A lone phenylalanine sits in the middle of this binding site, on a strand of a translation elongation factor-like protein from an unclassified Chloroflexota bacterium. Around it lie small hydrophobic side chains and loops bearing polar and charged ones. The binder is an antibody Fv, numbered sequentially along each chain.

The target: MEGYQYVGVVTHYFDRIGVAVILLNDVLYVDDWVLFYGPRTEFEQQVISMQMNHQGVDRGEPGDEIAIKVDEPVREGDEVYLLLDQQQ

The starting binder: VH: QVHLVQSGSELKKPGASVKVSCKASGYSFIWYAIKWVRQAPGQGLEWMGWIDMNTGKPAYAQGFTGRFVFSLDTSVDTAFLEISSLKTEDTGIYYCATEEFIVSNEDNKLDWISDVWGRGTLVTVSS VL: QSVLTQPPSASGTPGQSVNISCSGSSSNIGSDRVYWYQQLPGTAPKLLIYRNDERLSGVPDRFSGSKSDTSASLAISGLRSEDEADYYCATYDDNGSDGLFGGGTKLTVL

Predicted structure:
Amino acid sequence: MEGYQYVGVVTHYFDRIGVAVILLNDVLYVDDWVLFYGPRTEFEQQVISMQMNHQGVDRGEPGDEIAIKVDEPVREGDEVYLLLDQQQ
Amino acid sequence: QVHLVQSGSELKKPGASVKVSCKASGYSFIWYAIKWVRQAPGQGLEWMGWIDMNTGKPAYAQGFTGRFVFSLDTSVDTAFLEISSLKTEDTGIYYCATEEFIVSNEDNKLDWISDVWGRGTLVTVSS
Amino acid sequence: QSVLTQPPSASGTPGQSVNISCSGSSSNIGSDRVYWYQQLPGTAPKLLIYRNDERLSGVPDRFSGSKSDTSASLAISGLRSEDEADYYCATYDDNGSDGLFGGGTKLTVL
């Protein structure tokens, strides 16, 4: 997709607290803007906070599994894209 | 350091209402909820439910979906428990506690860490 | 319906070990994480053990948790007089929608 960079895939979703677990294929920072995209999922949001290894972190790297609060429901297999030139 | 300060004891008659406050201080609350726990005199602990400190959305245990209302005032970081149509069996100590949500990636589970508790608010309902 | 059963009391002498049991079912202990709380007289509960057997930071290593099938146990070694308290097991489902406390065990240290 133009203007987007693939950064990972949703591997789990905790619906009561609105949290997605994402397996990263590329670096992602807190404050980045992302697109969640799948058959029933399409929305953009800013990454407000991120957990990894039972603690808050400022960034995730390829191979990391991270947790992010999401604004709308997501589903396992939904792809995650970084929005290029929209980082504020 | 997170601190929880609960409002003082309440003495009420059956049929009245009460509103217990739980003021939180010390952190950003994106990954936290306030859990409410009841303890009747001489009895054990009873989980009532929780309210998400980020969204203000409550969740109630079975048996607490009627007369019990959790709410949040983000302007003063205070969670509230309101009990309407008080009954004598509502007598007890009402605790608030933080729940930190910790994701366990290895099995896709949540850990519920109740690290900080308020001192409790005694509510006495008597004729 | 769903119940976590604990002995109402337990006792030991200083320096001994004690186990506090928590019996449940496949629908609670069998499928959910087990937590243990300590409540000293006149105080709020304190979390000791989460994720079945993990100690919260600052909890002495003489406290340990275990889980097998539909039962859980809190072991306290090297008993001290300050361990005299009520102890509760608890379970919560994966998403925090439903929770149970055991009836509690009053531990007396002679």

All structures and effects here come from computation, and none from experiment. Each variant is compared with the template, the best design so far, which changes only when a variant improves on it.

## Two loops at once

Hypothetically, would heavy-chain Glu106Asn with light-chain Asn95Gly/Ser97Pro make binding worse or better? Worse, by prediction. In the template, Asn95 hydrogen-bonds to target Asp15 and rests against Arg16, while Ser97 grazes Arg16 and Glu106 grazes His54. The variant cannot be placed on the target reliably, so its contacts are unknown and no single mutation can be blamed.

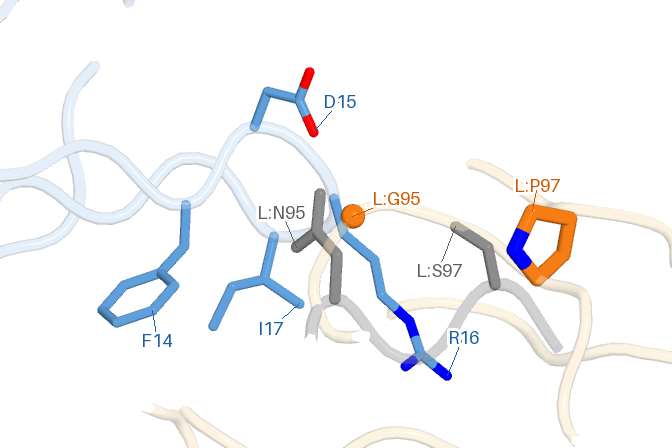
Light-chain Asn95Gly/Ser97Pro near target Phe14, Asp15, Arg16 and Ile17, with old side chains gray, new ones orange and target residues blue. Here and below, any dashes link polar atoms that lie close in one sampled model; the text goes by what most predictions agree on, which may be fewer bonds.

## Heavy-chain position 105

Would heavy-chain Asn105Thr strengthen the grip? Yes, predicted binding strengthens greatly. Asparagine, in CDR-H3, hydrogen-bonds to the backbone of target Glu65. Threonine gives up that bond but stays against Glu65 and also reaches Val21. Its methyl group probably suits that hydrophobic neighbour better than an amide does. This becomes the template.

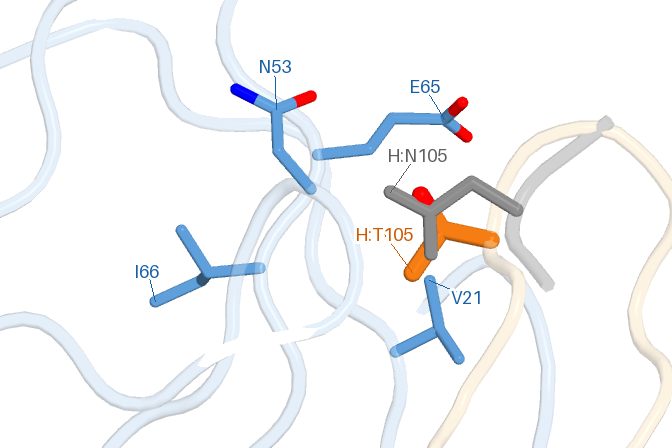
Heavy-chain Asn105Thr with target Val21, Asn53, Glu65 and Ile66.

## Heavy-chain position 106

Is heavy-chain Glu106Thr affinity-enhancing, affinity-reducing or neutral? Affinity-reducing, as modelled. In this template the glutamate hydrogen-bonds to target His54, whereas threonine makes no lasting contact. The shorter side chain probably cannot span the gap, and nothing replaces the bond.

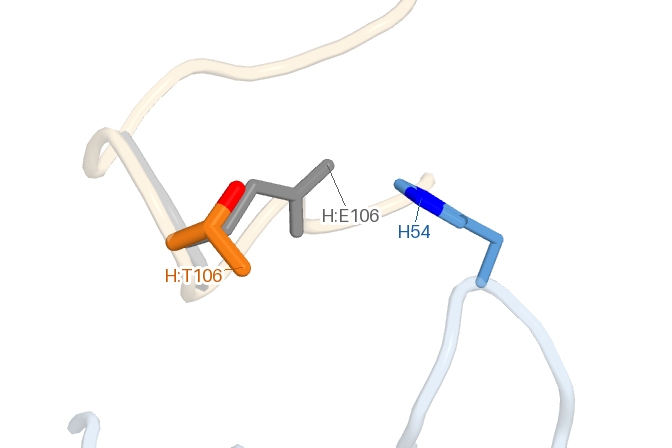
Heavy-chain Glu106Thr with target His54.

## Heavy-chain position 30

Would heavy-chain Ile30Leu bind better or worse than the template? Worse, the prediction says. Isoleucine, in CDR-H1, lies against target Ile48 and Ser49. Leucine loses that packing, and neither its backbone hydrogen bond to Lys69 nor a new bond from light-chain Arg51 to target His54 compensates. The two side chains are isomers, so where they branch seems to matter.

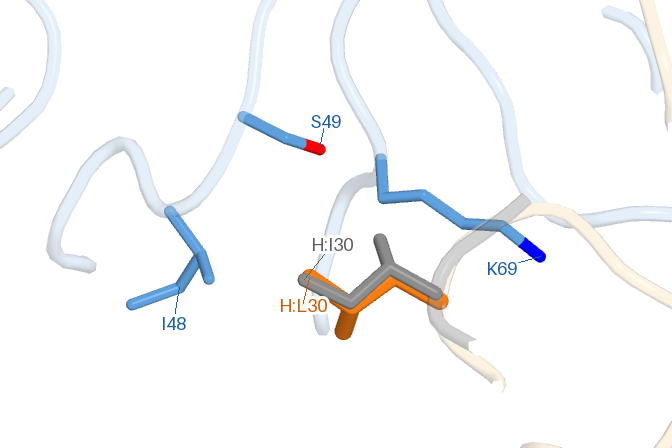
Heavy-chain Ile30Leu with target Ile48, Ser49 and Lys69.

## CDR-H3 and CDR-L1

Would heavy-chain Ile102Arg/Glu106Thr with light-chain Ser31Asp make binding worse or better? Neither, by prediction. Arg102 leans on target His54 as isoleucine did, and light-chain position 31 stays out of contact. Heavy-chain positions 104 and 106 lose their hydrogen bonds to His54, but Thr105 and Thr106 gain bonds to target Asn53, and the Val103 backbone pairs with that of His54. Gains and losses appear to cancel, and the template stands.

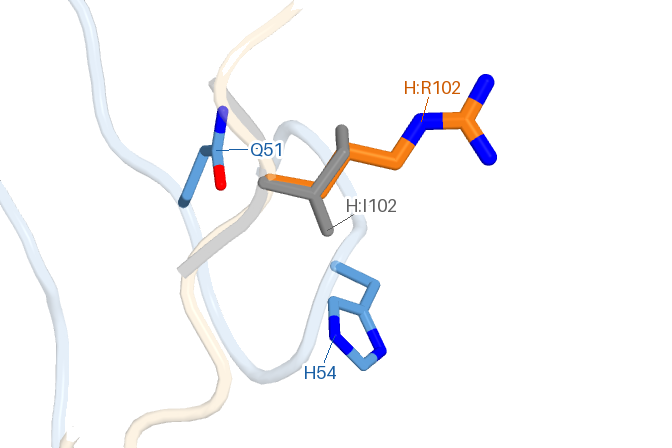
Heavy-chain Ile102Arg with target Gln51 and His54.

## CDR-H3 and CDR-L3

Would heavy-chain Ile102Arg/Trp112Ile with light-chain Ser97His strengthen the grip? Yes, modelled binding is stronger. Arg102 adds a hydrogen bond to the backbone of target His54, and Ile112 gives up only a faint contact with Ile17. His97 still lies against Arg16 but hydrogen-bonds to Asp15 instead, taking over from light-chain Asn95.

Elsewhere, heavy-chain Asp111 replaces Ser104 and Glu106 in bonding to His54, and heavy-chain Ile30 and Asn54 settle against target Lys69. The credit cannot be divided, and all three mutations are carried forward.

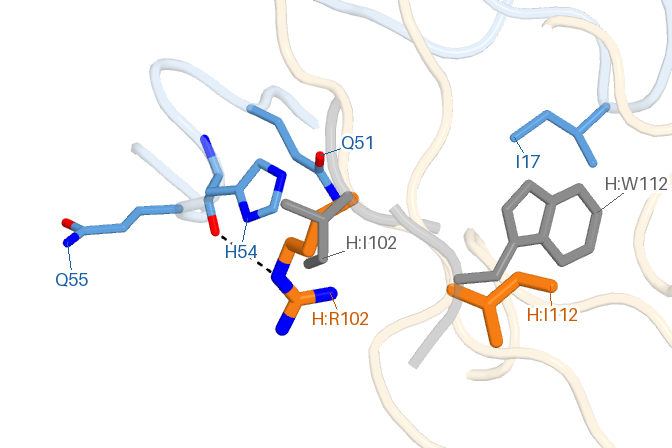
Heavy-chain Ile102Arg/Trp112Ile with target Ile17, Gln51, His54 and Gln55.

## Heavy-chain position 108

How does heavy-chain Asn108Met affect affinity? It is predicted to enhance it. Asparagine touches only target His12, while methionine keeps that contact and extends to Val21. As at position 105, replacing an amide with something more hydrophobic probably helps cover this valine. Met108 joins the template.

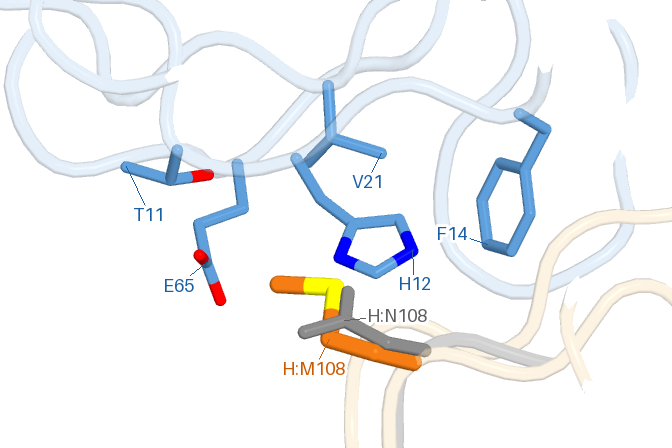
Heavy-chain Asn108Met with target Thr11, His12, Phe14, Val21 and Glu65.

## Position 106 in a new setting

Would heavy-chain Glu106Thr bind better or worse than the present template? About the same, as computed, so it is not kept. Neither side chain holds a contact with the target now. The earlier penalty seems to have depended on a bond to target His54 that this template no longer has.

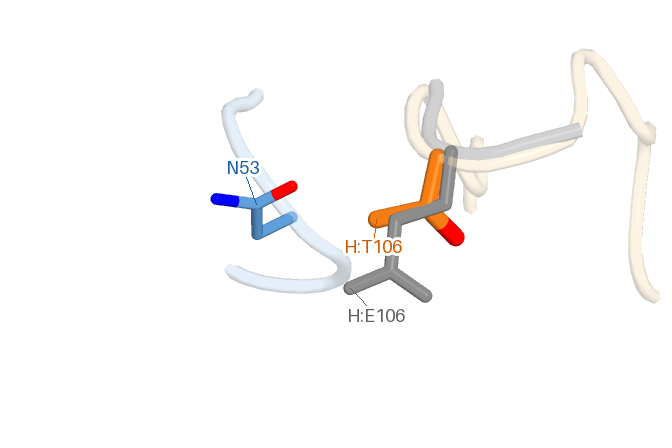
Heavy-chain Glu106Thr with target Asn53.

## Three basic residues

Would heavy-chain Lys109Ile with light-chain Arg51Lys/His97Arg make binding worse or better? The prediction is neither. Position 109 only brushes target Phe14 either way. Lys51 sits more firmly against His54, while Arg97 loses the histidine's hydrogen bond to Asp15 and hardly meets it, despite their opposite charges. These shifts may offset each other, and none is kept.

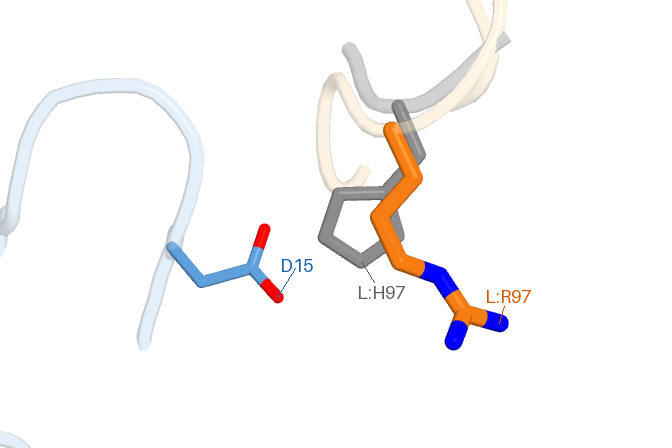
Light-chain His97Arg with target Asp15.

## Heavy-chain position 103

Would heavy-chain Val103Leu strengthen the grip? No, the predicted grip is far weaker. Valine nestles against target Phe14 and Ala67, with its backbone bonded to Gln51. Leucine keeps all this and adds Val21 and a backbone bond with His54. Heavy-chain Thr105 also gains a bond to target Asn53, while light-chain His97 loses packing against Asp15. These contacts do not explain so large a drop, though leucine may crowd a space sized for valine.

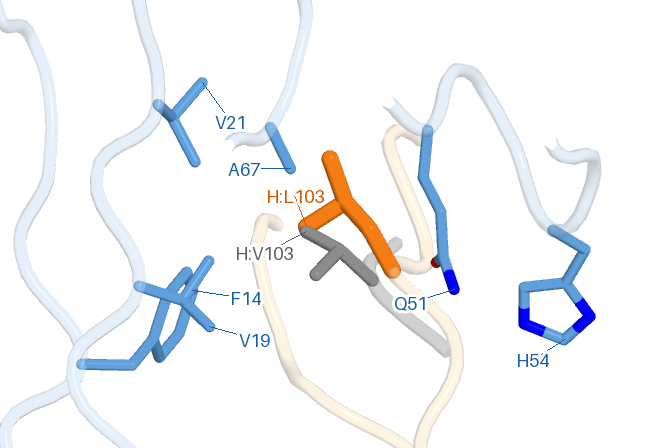
Heavy-chain Val103Leu with target Phe14, Val19, Val21, Gln51, His54 and Ala67.

## CDR-H1 and CDR-L3

What do heavy-chain Tyr32Ser/Ala33Leu and light-chain Asp94Glu do to affinity? Together they are expected to reduce it. Positions 32 and 94 lose marginal contacts with target Ile17 and Phe14, respectively. Leu33 presses against Arg16 and Ile17, but heavy-chain Glu99 loses its salt bridge to Arg16, and heavy-chain Asp52 leaves Ile17. The added bulk may disturb these neighbours, although this variant does not isolate it.

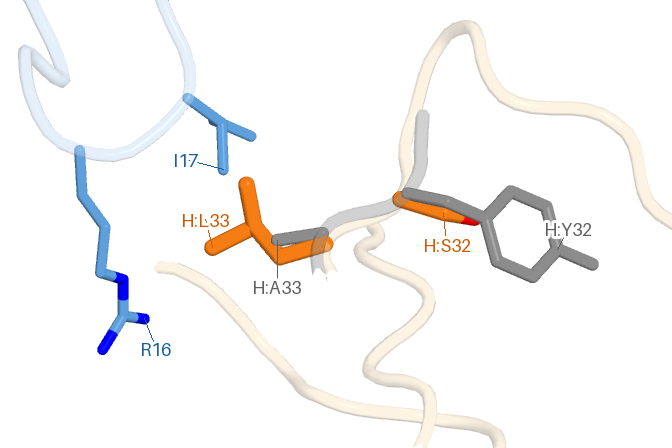
Heavy-chain Tyr32Ser/Ala33Leu with target Arg16 and Ile17.

## Heavy-chain position 31

Would heavy-chain Trp31Phe bind better or worse than the template? Far worse, by prediction. Tryptophan spreads over target Val19, Ser49, Met50, Gln51, Ala67, Ile68 and Lys69, and hydrogen-bonds to Ser49. Phenylalanine, smaller and without a ring NH, loses Ser49 and Met50. The heavy chain also loses the Ile30 backbone bond to Lys69 and the Glu99 salt bridge to Arg16, despite some new packing around Arg16 and Ile17. The indole ring probably anchors the wider interface.

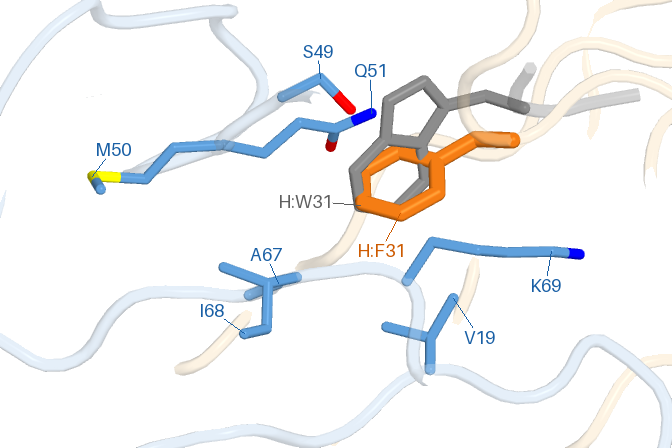
Heavy-chain Trp31Phe with target Val19, Ser49, Met50, Gln51, Ala67, Ile68 and Lys69.

## Positions in three loops

Would heavy-chain Trp50Thr/Ser104Thr with light-chain Gly96Ser make binding worse or better? Worse, as modelled. Trp50 lies against target Arg16 and the Gly96 backbone hydrogen-bonds to it, but neither replacement keeps contact. Position 104 just skims His54 either way. Light-chain Tyr92 comes up against Arg16, while His97 lets go of target Asp15. A looser hold on this charged loop is the likely cause.

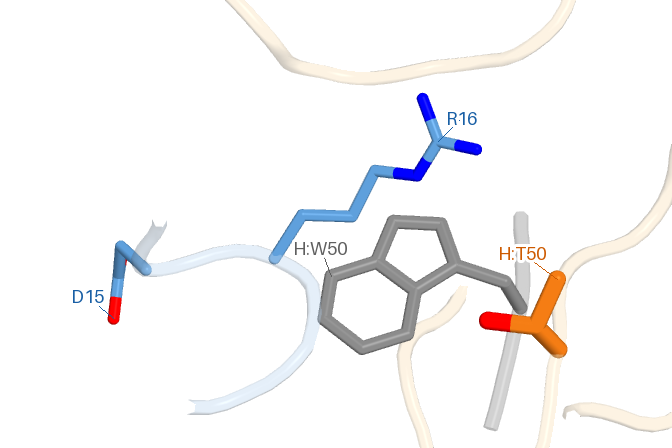
Heavy-chain Trp50Thr with target Asp15 and Arg16.

## Light-chain position 95

Would light-chain Asn95Lys strengthen the grip? No, predicted binding stays roughly where it was, and the template is unchanged. Asparagine touches target Phe14, and lysine makes no lasting contact. In the light chain, Tyr92 gains packing against target Arg16 as His97 loses some against Asp15. Position 95 seems to contribute little in this template.

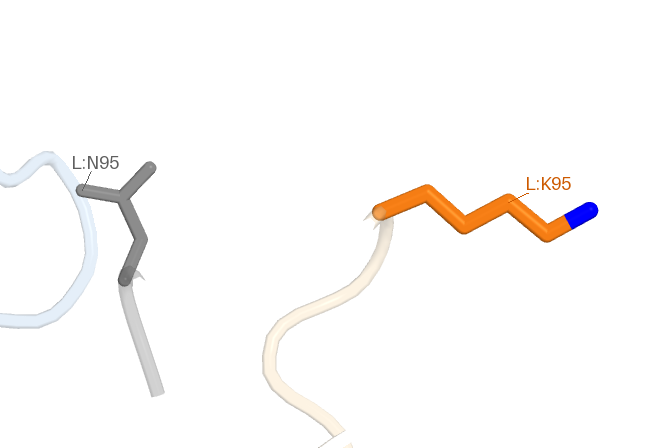
Light-chain Asn95Lys, with the old binder laid onto the new pose and no target residue near enough to draw.

## Two hydrophobic residues and a glycine

Are heavy-chain Phe101Trp/Leu110Arg and light-chain Gly96Pro together enhancing, reducing or neutral? Strongly affinity-reducing, by prediction. Trp101 keeps target Ile17 and the backbone bond to Gln51 but loses Arg16. Arg110 keeps Ile17 but loses Phe14, and Pro96 preserves the backbone bond to Arg16. Heavy-chain Ile30 also comes away from target Lys69. Putting a charge where leucine covered a hydrophobic patch is a plausible cause, but any of the three may contribute.

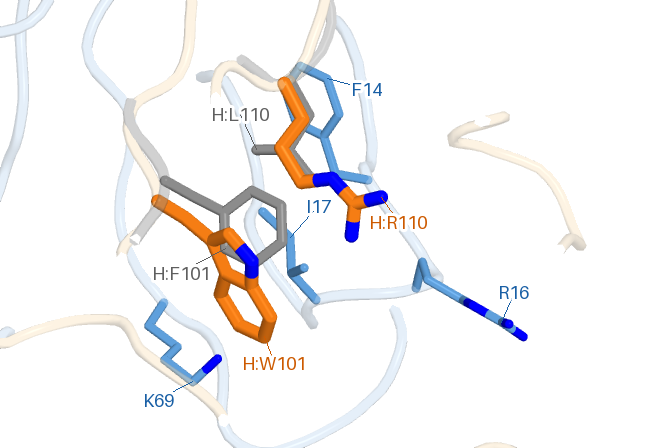
Heavy-chain Phe101Trp/Leu110Arg with target Phe14, Arg16, Ile17 and Lys69.

## Heavy-chain position 33

Would heavy-chain Ala33Gly bind better or worse than the template? Better, as computed. Alanine only grazes target Ile17, and glycine makes no contact. Elsewhere, heavy-chain Ser104 regains its bond to target His54 and light-chain His97 meets Arg16, while heavy-chain Asp52, Asn54 and Arg102 give up contacts. This exchange does not clearly explain the gain, but extra room or flexibility may let the loops settle. Gly33 enters the template.

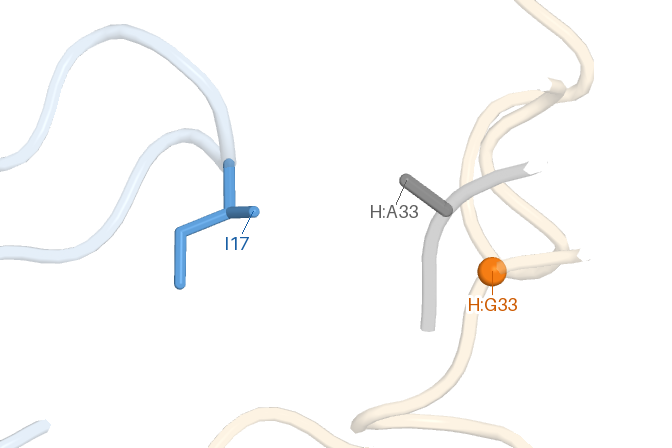
Heavy-chain Ala33Gly with target Ile17.

## Leucine at position 106

Would heavy-chain Glu106Leu make binding worse or better? Neither, the prediction says. Leucine rests against target Asn53, which glutamate only brushes, and the heavy-chain Thr105 backbone gains a bond there. Meanwhile heavy-chain Phe101 loses touch with target Arg16. The trade appears even, so glutamate stays.

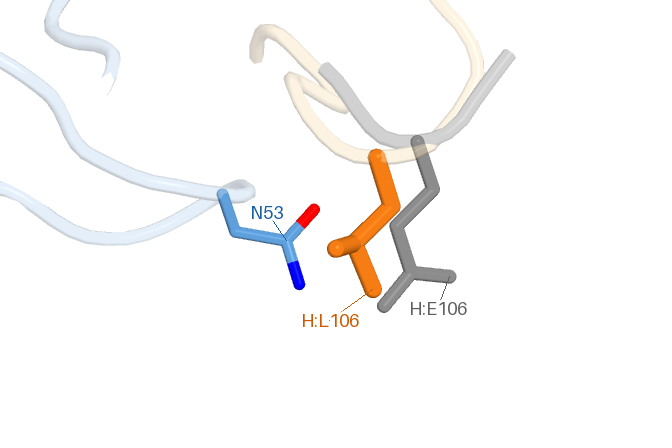
Heavy-chain Glu106Leu with target Asn53.

## The resulting design

The best design carries heavy-chain Ala33Gly/Ile102Arg/Asn105Thr/Asn108Met/Trp112Ile and light-chain Ser97His. It is predicted to bind far better than the starting binder, with a confidently modelled interface.

Its sequence: VH: QVHLVQSGSELKKPGASVKVSCKASGYSFIWYGIKWVRQAPGQGLEWMGWIDMNTGKPAYAQGFTGRFVFSLDTSVDTAFLEISSLKTEDTGIYYCATEEFRVSTEDMKLDIISDVWGRGTLVTVSS VL: QSVLTQPPSASGTPGQSVNISCSGSSSNIGSDRVYWYQQLPGTAPKLLIYRNDERLSGVPDRFSGSKSDTSASLAISGLRSEDEADYYCATYDDNGHDGLFGGGTKLTVL

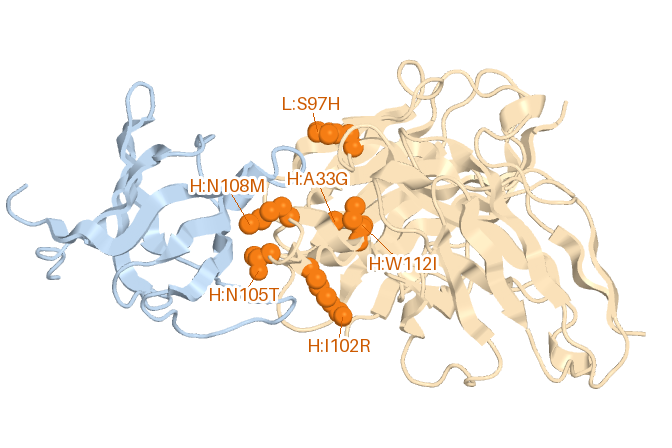
The whole final complex, with the target pale blue, the binder pale orange and side chains that differ from the start as orange spheres.

## What this target wants

The predictions favor closely fitted side chains over the target's strands. In the heavy chain, that means tryptophan at 31 to cover the surface around Val19 and Ala67 and bond to Ser49, isoleucine at 30 against Ile48, and valine at 103 against Phe14 and Ala67. Threonine at 105 and methionine at 108 suit target Val21 better than asparagines do. Phe101 and Leu110 cover target Ile17 and are worth keeping, though they were only changed together.

At the target's loops, the predictions favor polar partners backed by packing. Asp15 and Arg16 are held by heavy-chain Trp50 and Glu99 with light-chain Gly96 and His97, and His54 by heavy-chain Arg102, Ser104 and the Val103 backbone. Heavy-chain position 33 does best as glycine, while 106 tolerates change when it is not bonding to His54.

The predictions argue against a smaller ring at heavy-chain 31, leucine at 30 or 103, and combined changes that strip contacts from target Arg16. Even a conservative mutation that adds contacts can be predicted to bind much worse.